# Side-chain swaps in a minibinder against a DUF2513 protein

The target is a DUF2513 domain-containing protein from Adlercreutzia equolifaciens: MARLRTAETGRTSIMGAASSMRRDMDLVRRILIAMEESDDGVVDGEALVSDAHDLRSVAYHFAIMQQAGFLTAMVGDTVTGEVQSAFADGLTWQGQDFLASIRSDKVWAKIKLALRKSIGSASWETIRSVGVKLGTAALEAQLGI

The starting minibinder has 63 residues: GLTRQEKILAIIIAKAIKAGEKLPLKNYPPEAQKRIRYVEKYLSPDQSEEEAIKILEVYKAMQ

Folding the sequences together gives this model.
Amino acid sequence: MARLRTAETGRTSIMGAASSMRRDMDLVRRILIAMEESDDGVVDGEALVSDAHDLRSVAYHFAIMQQAGFLTAMVGDTVTGEVQSAFADGLTWQGQDFLASIRSDKVWAKIKLALRKSIGSASWETIRSVGVKLGTAALEAQLGI
Amino acid sequence: GLTRQEKILAIIIAKAIKAGEKLPLKNYPPEAQKRIRYVEKYLSPDQSEEEAIKILEVYKAMQ
């Protein structure tokens, strides 16, 4: 229905000029947790705005997470191309599964240490796989196996 | 009643109207364009998102 506005000549003028259009995995995790905790599965992007991320950045994250199959989103942009509103409106089972691999605060801290500077560019599958391995190791230690 | 996506569309329209902003109609599917135009016709900038939802419910019921 509503979706991110894209220029017909590509995204170079808008996306290339926005130096903050980088994937931030802390925000990705926050979005997924917010969607999981939402009664109706809908998250208003305004609720995720912070000093680190304006609404344009939040909408960008919705878009790349939708492309990954983790969620669906609806974005209201203006005729001038500004993002005026953004909503994540459906958490997919793939998004739930991905969140499960990174949800634990302890596991998440370990993922960030293991990947360090690479976490922003690492594939979704790499992050998921590392999270599963570290989560399994933590569970085995807890159970004494 | 309205689907979740229809309610979100009504909210998007209401936020644009309140801000005095225009949604780029030609970027929306034709059915969404009709809904945007209908809500824009009946919703005043002072009215709430809940009123926008009700206006779209009336539109849907008339179809």

The target site consists of strands carrying M74, F87 and D89, flanked by loops bearing D40, V42, T78, V79 and E82. Binder helix 1 lays I8, I11 and I12 on the patch formed by target V42, M74 and F87, and the following binder loop meets target T78 and V79. All structures and binding outcomes here are computed, with none measured.

## Y28→F

Y28→F ranks lower than the starting design. The tyrosine, in the loop after helix 1, rests against target A2, while phenylalanine finds no lasting partner. Binder E21 also ends up near target E82, so repulsion may contribute.

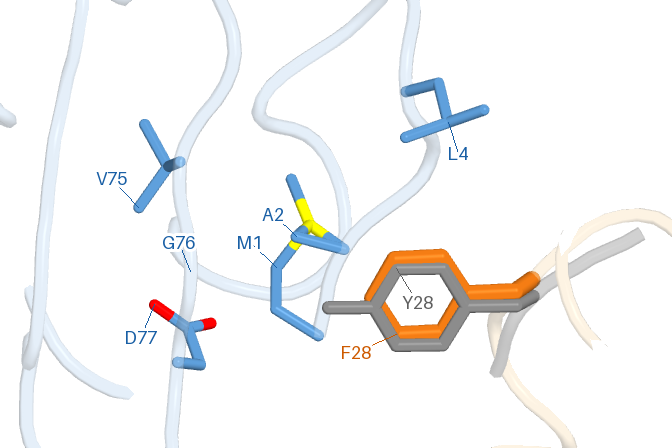
Y28→F near target A2 and V75, with the old side chain gray, the new one orange and target residues blue. Here and below, any dashes link polar atoms that lie close in one sampled model; a bond that most other predictions lack is treated as absent in the text.

## L43→G

L43→G brings a large predicted loss. Neither residue at this loop position keeps contact with the target, yet binder K22 stops packing against target V79. Glycine may loosen the binder's fold and disturb the interface from a distance.

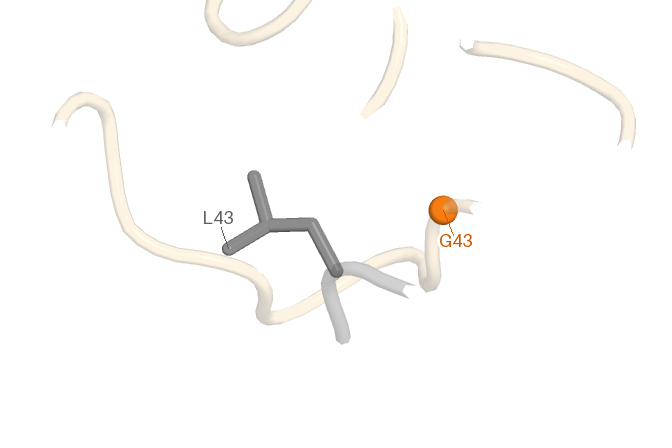
L43→G, with no target residue near enough to draw.

## V58→K

V58→K is superior by the score and becomes the current lead. This helix 3 position has no persistent target contact before or after, so the contacts don't explain the gain.

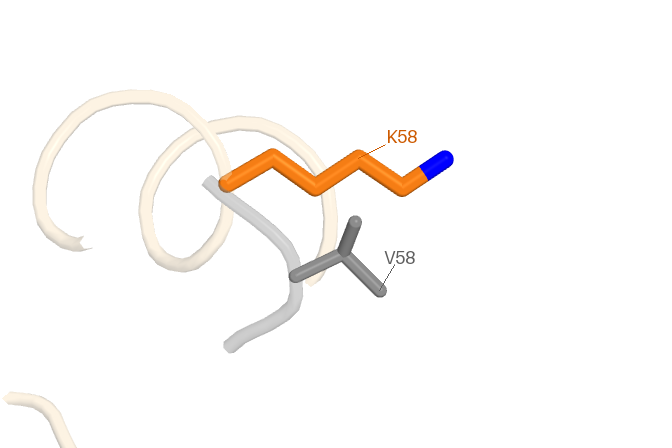
V58→K, with no target residue close enough to show.

## Q5→H/K22→Y

Predicted binding is sharply reduced by Q5→H/K22→Y. In helix 1, histidine stays against target M74 but lacks glutamine's hydrogen bond to target D89. The loop tyrosine keeps the backbone hydrogen bond to target V79 and also reaches target R3. The binder shifts, and its K15 picks up target F87; neither swap can be blamed separately.

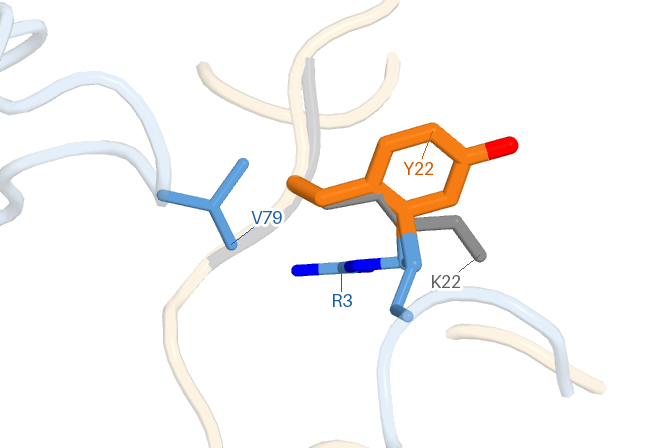
K22→Y beside target R3 and V79, with the old binder overlaid on the new pose.

## Q5→I/L9→I/P29→D

Q5→I/L9→I/P29→D ranks far lower than the current lead. Both isoleucines lie against target M74, and the loop aspartate meets target R5, where proline only grazed target R3 and L4. The hydrogen bond to target D89 disappears. Two β-branched residues in a helix, or a loop without its proline, might cost more than the added packing returns.

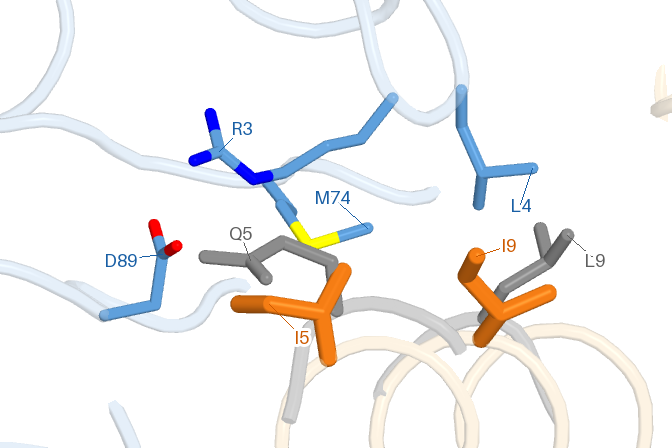
Q5→I/L9→I near target M74 and D89.

## R4→H/I12→K

R4→H/I12→K is predicted to impair binding severely, and the candidate cannot be placed reliably. In the current lead, binder R4 hydrogen-bonds to the backbone of target D40 and D89, while binder I12 covers target M74, G76 and F87. Shortening the arginine and putting a charge on that hydrophobic patch are both plausible costs.

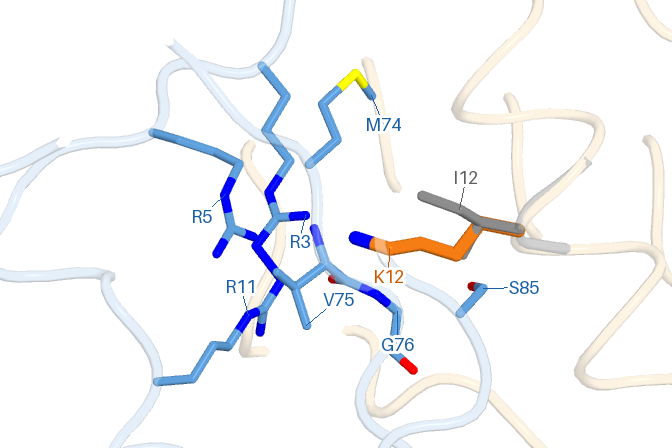
I12→K overlaid on the earlier pose, near target M74, G76 and S85.

## Q5→M/N27→M

Q5→M/N27→M is far inferior by the score. Binder Q5 had engaged target M74 and D89, whereas binder loop residue N27 only brushed target R3. The new complex is too uncertain to say what either methionine does.

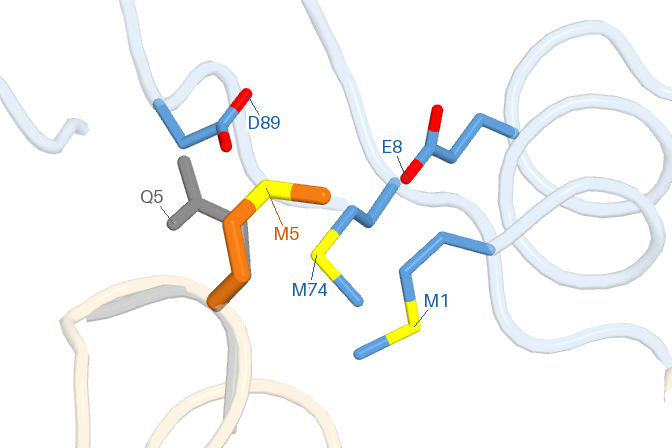
Q5→M near target M74 and D89.

## K15→A

K15→A alone gives a large predicted loss, with no dependable binding arrangement. In the current lead this helix 1 lysine leans on target S85. Its long side chain probably supplies coverage of the strand that alanine cannot, though its charge may matter too.

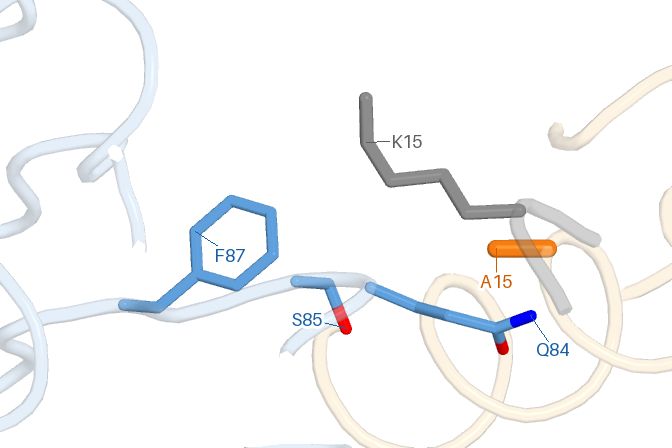
K15→A beside target Q84, S85 and F87.

## R4→F/E31→G

R4→F/E31→G ranks much lower, and its position on the target is unresolved. Phenylalanine cannot donate arginine's side-chain hydrogen bonds to the target backbone. Binder E31 had no regular target partner, but glycine could weaken helix 2, so either swap may contribute.

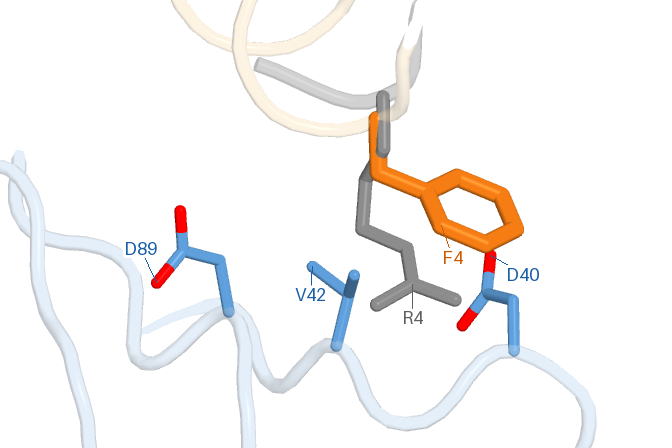
R4→F beside target D40, V42 and D89.

## E21→K/P24→S/D46→K

Predicted binding is improved by E21→K/P24→S/D46→K, and all three join V58→K in the current lead. Binder K21 still touches target T78 and turns a like-charge encounter with target E82 into a salt bridge. Binder S24 gives up proline's packing on target T78, keeps target V79 and forms a backbone hydrogen bond with target D77, plausibly because serine has the backbone NH that proline lacks.

Binder K46, in another loop, makes no sustained contact. Elsewhere, binder L9, K15 and L23 settle against target M74, F87 and G76, respectively. The gain belongs to the swaps as a group.

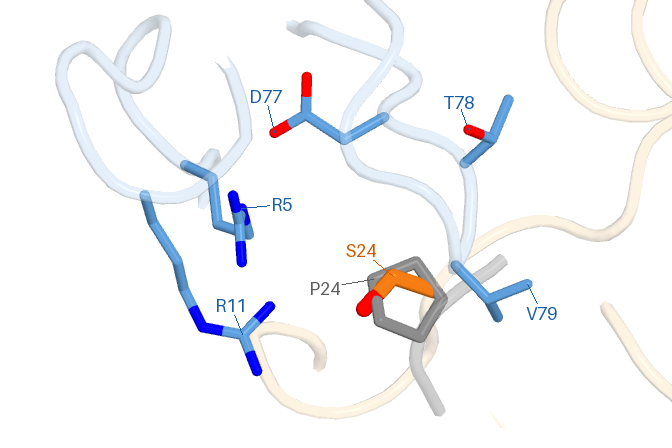
P24→S beside target D77, T78 and V79.

## K21→A

K21→A leaves predicted binding essentially unchanged and is not kept. Alanine loses the salt bridge to target E82 and only skims target T78 and Q84. The bridge therefore looks dispensable; if position 21 helped the previous candidate, removing glutamate may have been enough.

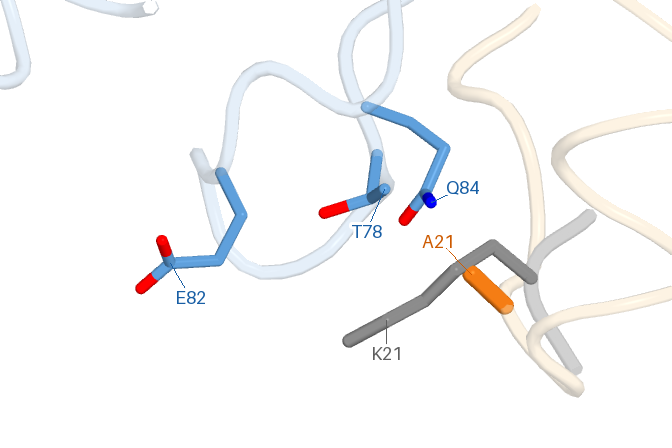
K21→A near target T78, E82 and Q84.

## A16→Q/K21→Y/L23→N

A large predicted loss follows A16→Q/K21→Y/L23→N. Glutamine in helix 1 adds a hydrogen bond to the backbone of target D77, and tyrosine trades the salt bridge for packing against target Q84. However, asparagine loses leucine's contact with target G76, and binder K22 lets go of target V79, backbone bond included. Disrupting that loop pairing may outweigh the additions.

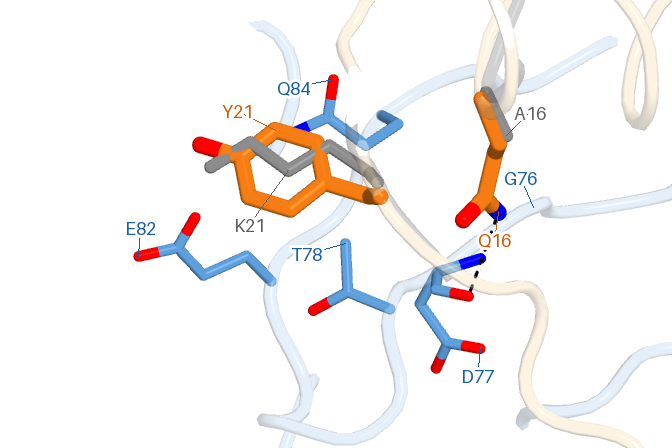
A16→Q/K21→Y near target D77, T78, E82 and Q84.

## Y28→F/K54→A

Y28→F/K54→A ranks higher and becomes the current lead. Binder residue 28 exchanges a hydrogen bond to the backbone of target V75 for packing against target M74, a good partner for an aromatic ring. Position 54 in helix 3 has no stable target contact either way. Since Y28→F alone was a loss in the starting design, the difference could come from the remodelled loop, from K54→A or from other swaps carried along.

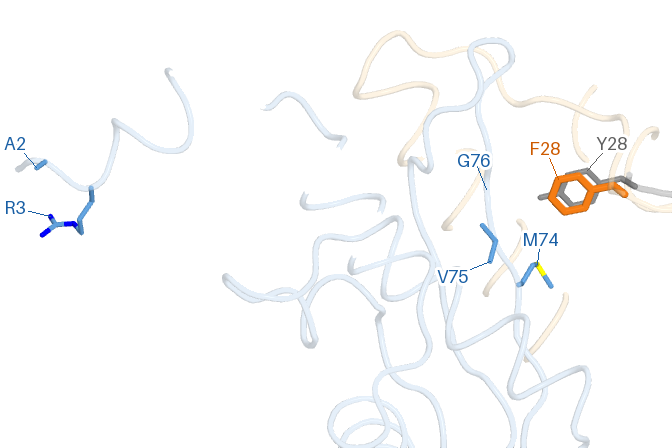
Y28→F near target M74, V75 and G76.

## Q5→V

Q5→V is about level by the score, so glutamine stays. Valine drops the hydrogen bond to target D89 and makes only glancing contact with target M74 and D89. That bond seems unnecessary here, which cautions against blaming it for the earlier losses involving binder Q5.

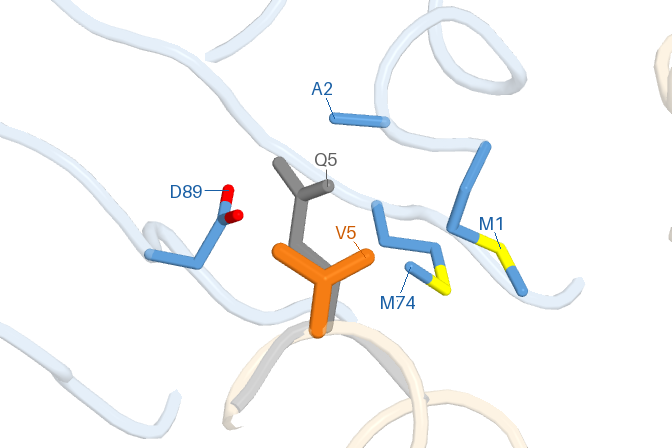
Q5→V near target M74 and D89, with the old binder overlaid on the new pose.

## K21→I

K21→I is predicted to impair binding. Isoleucine retains contact with target T78 but loses the salt bridge to target E82. Alanine lost that bridge harmlessly in an earlier lead, so a branched hydrophobic group may simply suit this polar spot poorly.

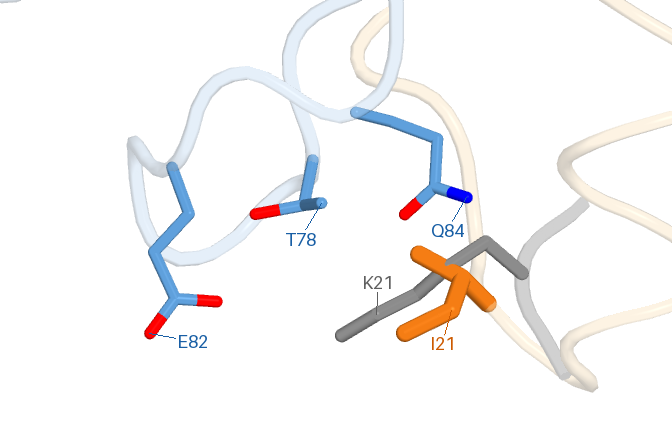
K21→I beside target T78, E82 and Q84.

## R4→H/A19→E/L23→P

R4→H/A19→E/L23→P is markedly inferior by the score. Histidine touches target D40 and V42 without arginine's backbone hydrogen bonds. Glutamate in helix 1 packs against target Q84, which alanine hardly reached. Proline loses leucine's hold on target G76, and binder S24 moves its packing from target V79 to D77 and T78. Both the helix anchor and the loop change, so the cause cannot be isolated.

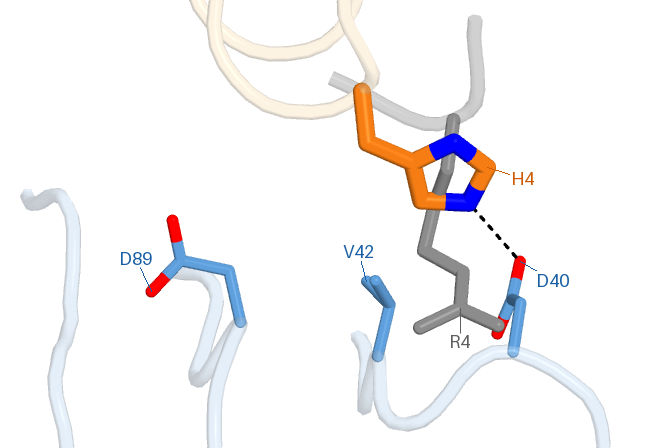
R4→H beside target D40, V42 and D89.

## L9→V/K22→Q/N27→A

With L9→V/K22→Q/N27→A, predicted binding is reduced. Valine still meets target M74, and glutamine preserves both packing and the backbone bond with target V79. Binder residue 27 moves its faint contact from target D77 to A2, while binder Q5 gains packing against target M74. These contacts offer no clear explanation.

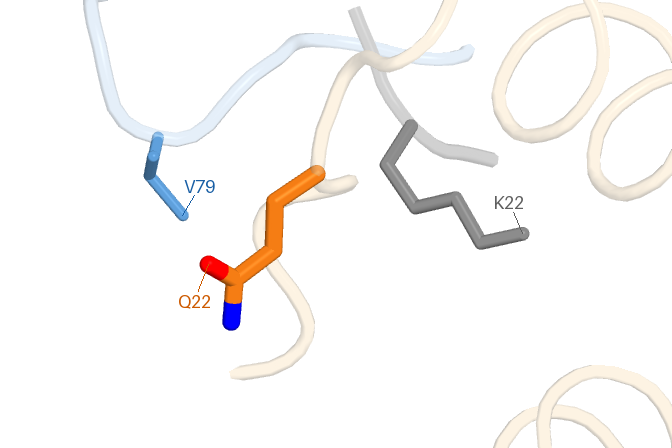
K22→Q beside target V79.

## What the predictions favor

The best design carries E21→K/P24→S/Y28→F/D46→K/K54→A/V58→K, ranks far higher than the start and has a confidently predicted interface: GLTRQEKILAIIIAKAIKAGKKLSLKNFPPEAQKRIRYVEKYLSPKQSEEEAIAILEKYKAMQ

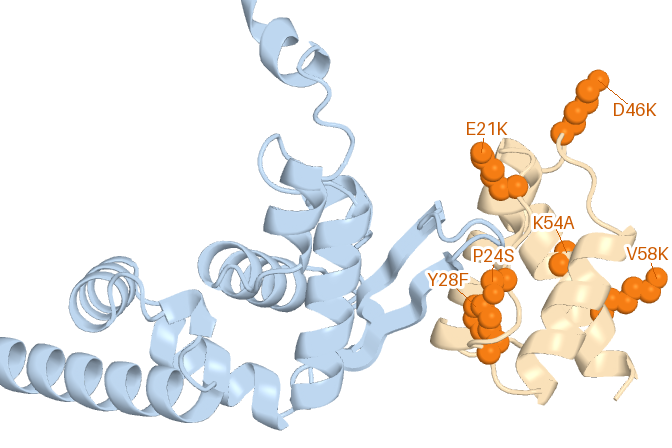
The final complex, with the target pale blue, the binder pale orange and side chains that differ from the start as orange spheres.

The predictions favor a hydrophobic helix face, with binder I8, L9, I11 and I12 covering the patch of target V42, M74 and F87, and binder F28 joining in from the loop. Long basic side chains flank that face: binder R4 bonds to the backbone of target D40 and D89, and binder K15 lies against target F87. The evidence for K15 comes from a single swap, while R4 changes only alongside others.

In the binder loop, the favored arrangement pairs the backbones of K22 and S24 with target V79 and D77, and keeps binder L23 against target G76. Binder position 21 accepts lysine or alanine, and position 5 glutamine or valine.

On the binder, the predictions argue against alanine at 15, isoleucine at 21 and glycine at 43, even though the last lies outside the interface. Less directly, combined swaps warn against replacing R4 or L23 and against putting a charge at position 12.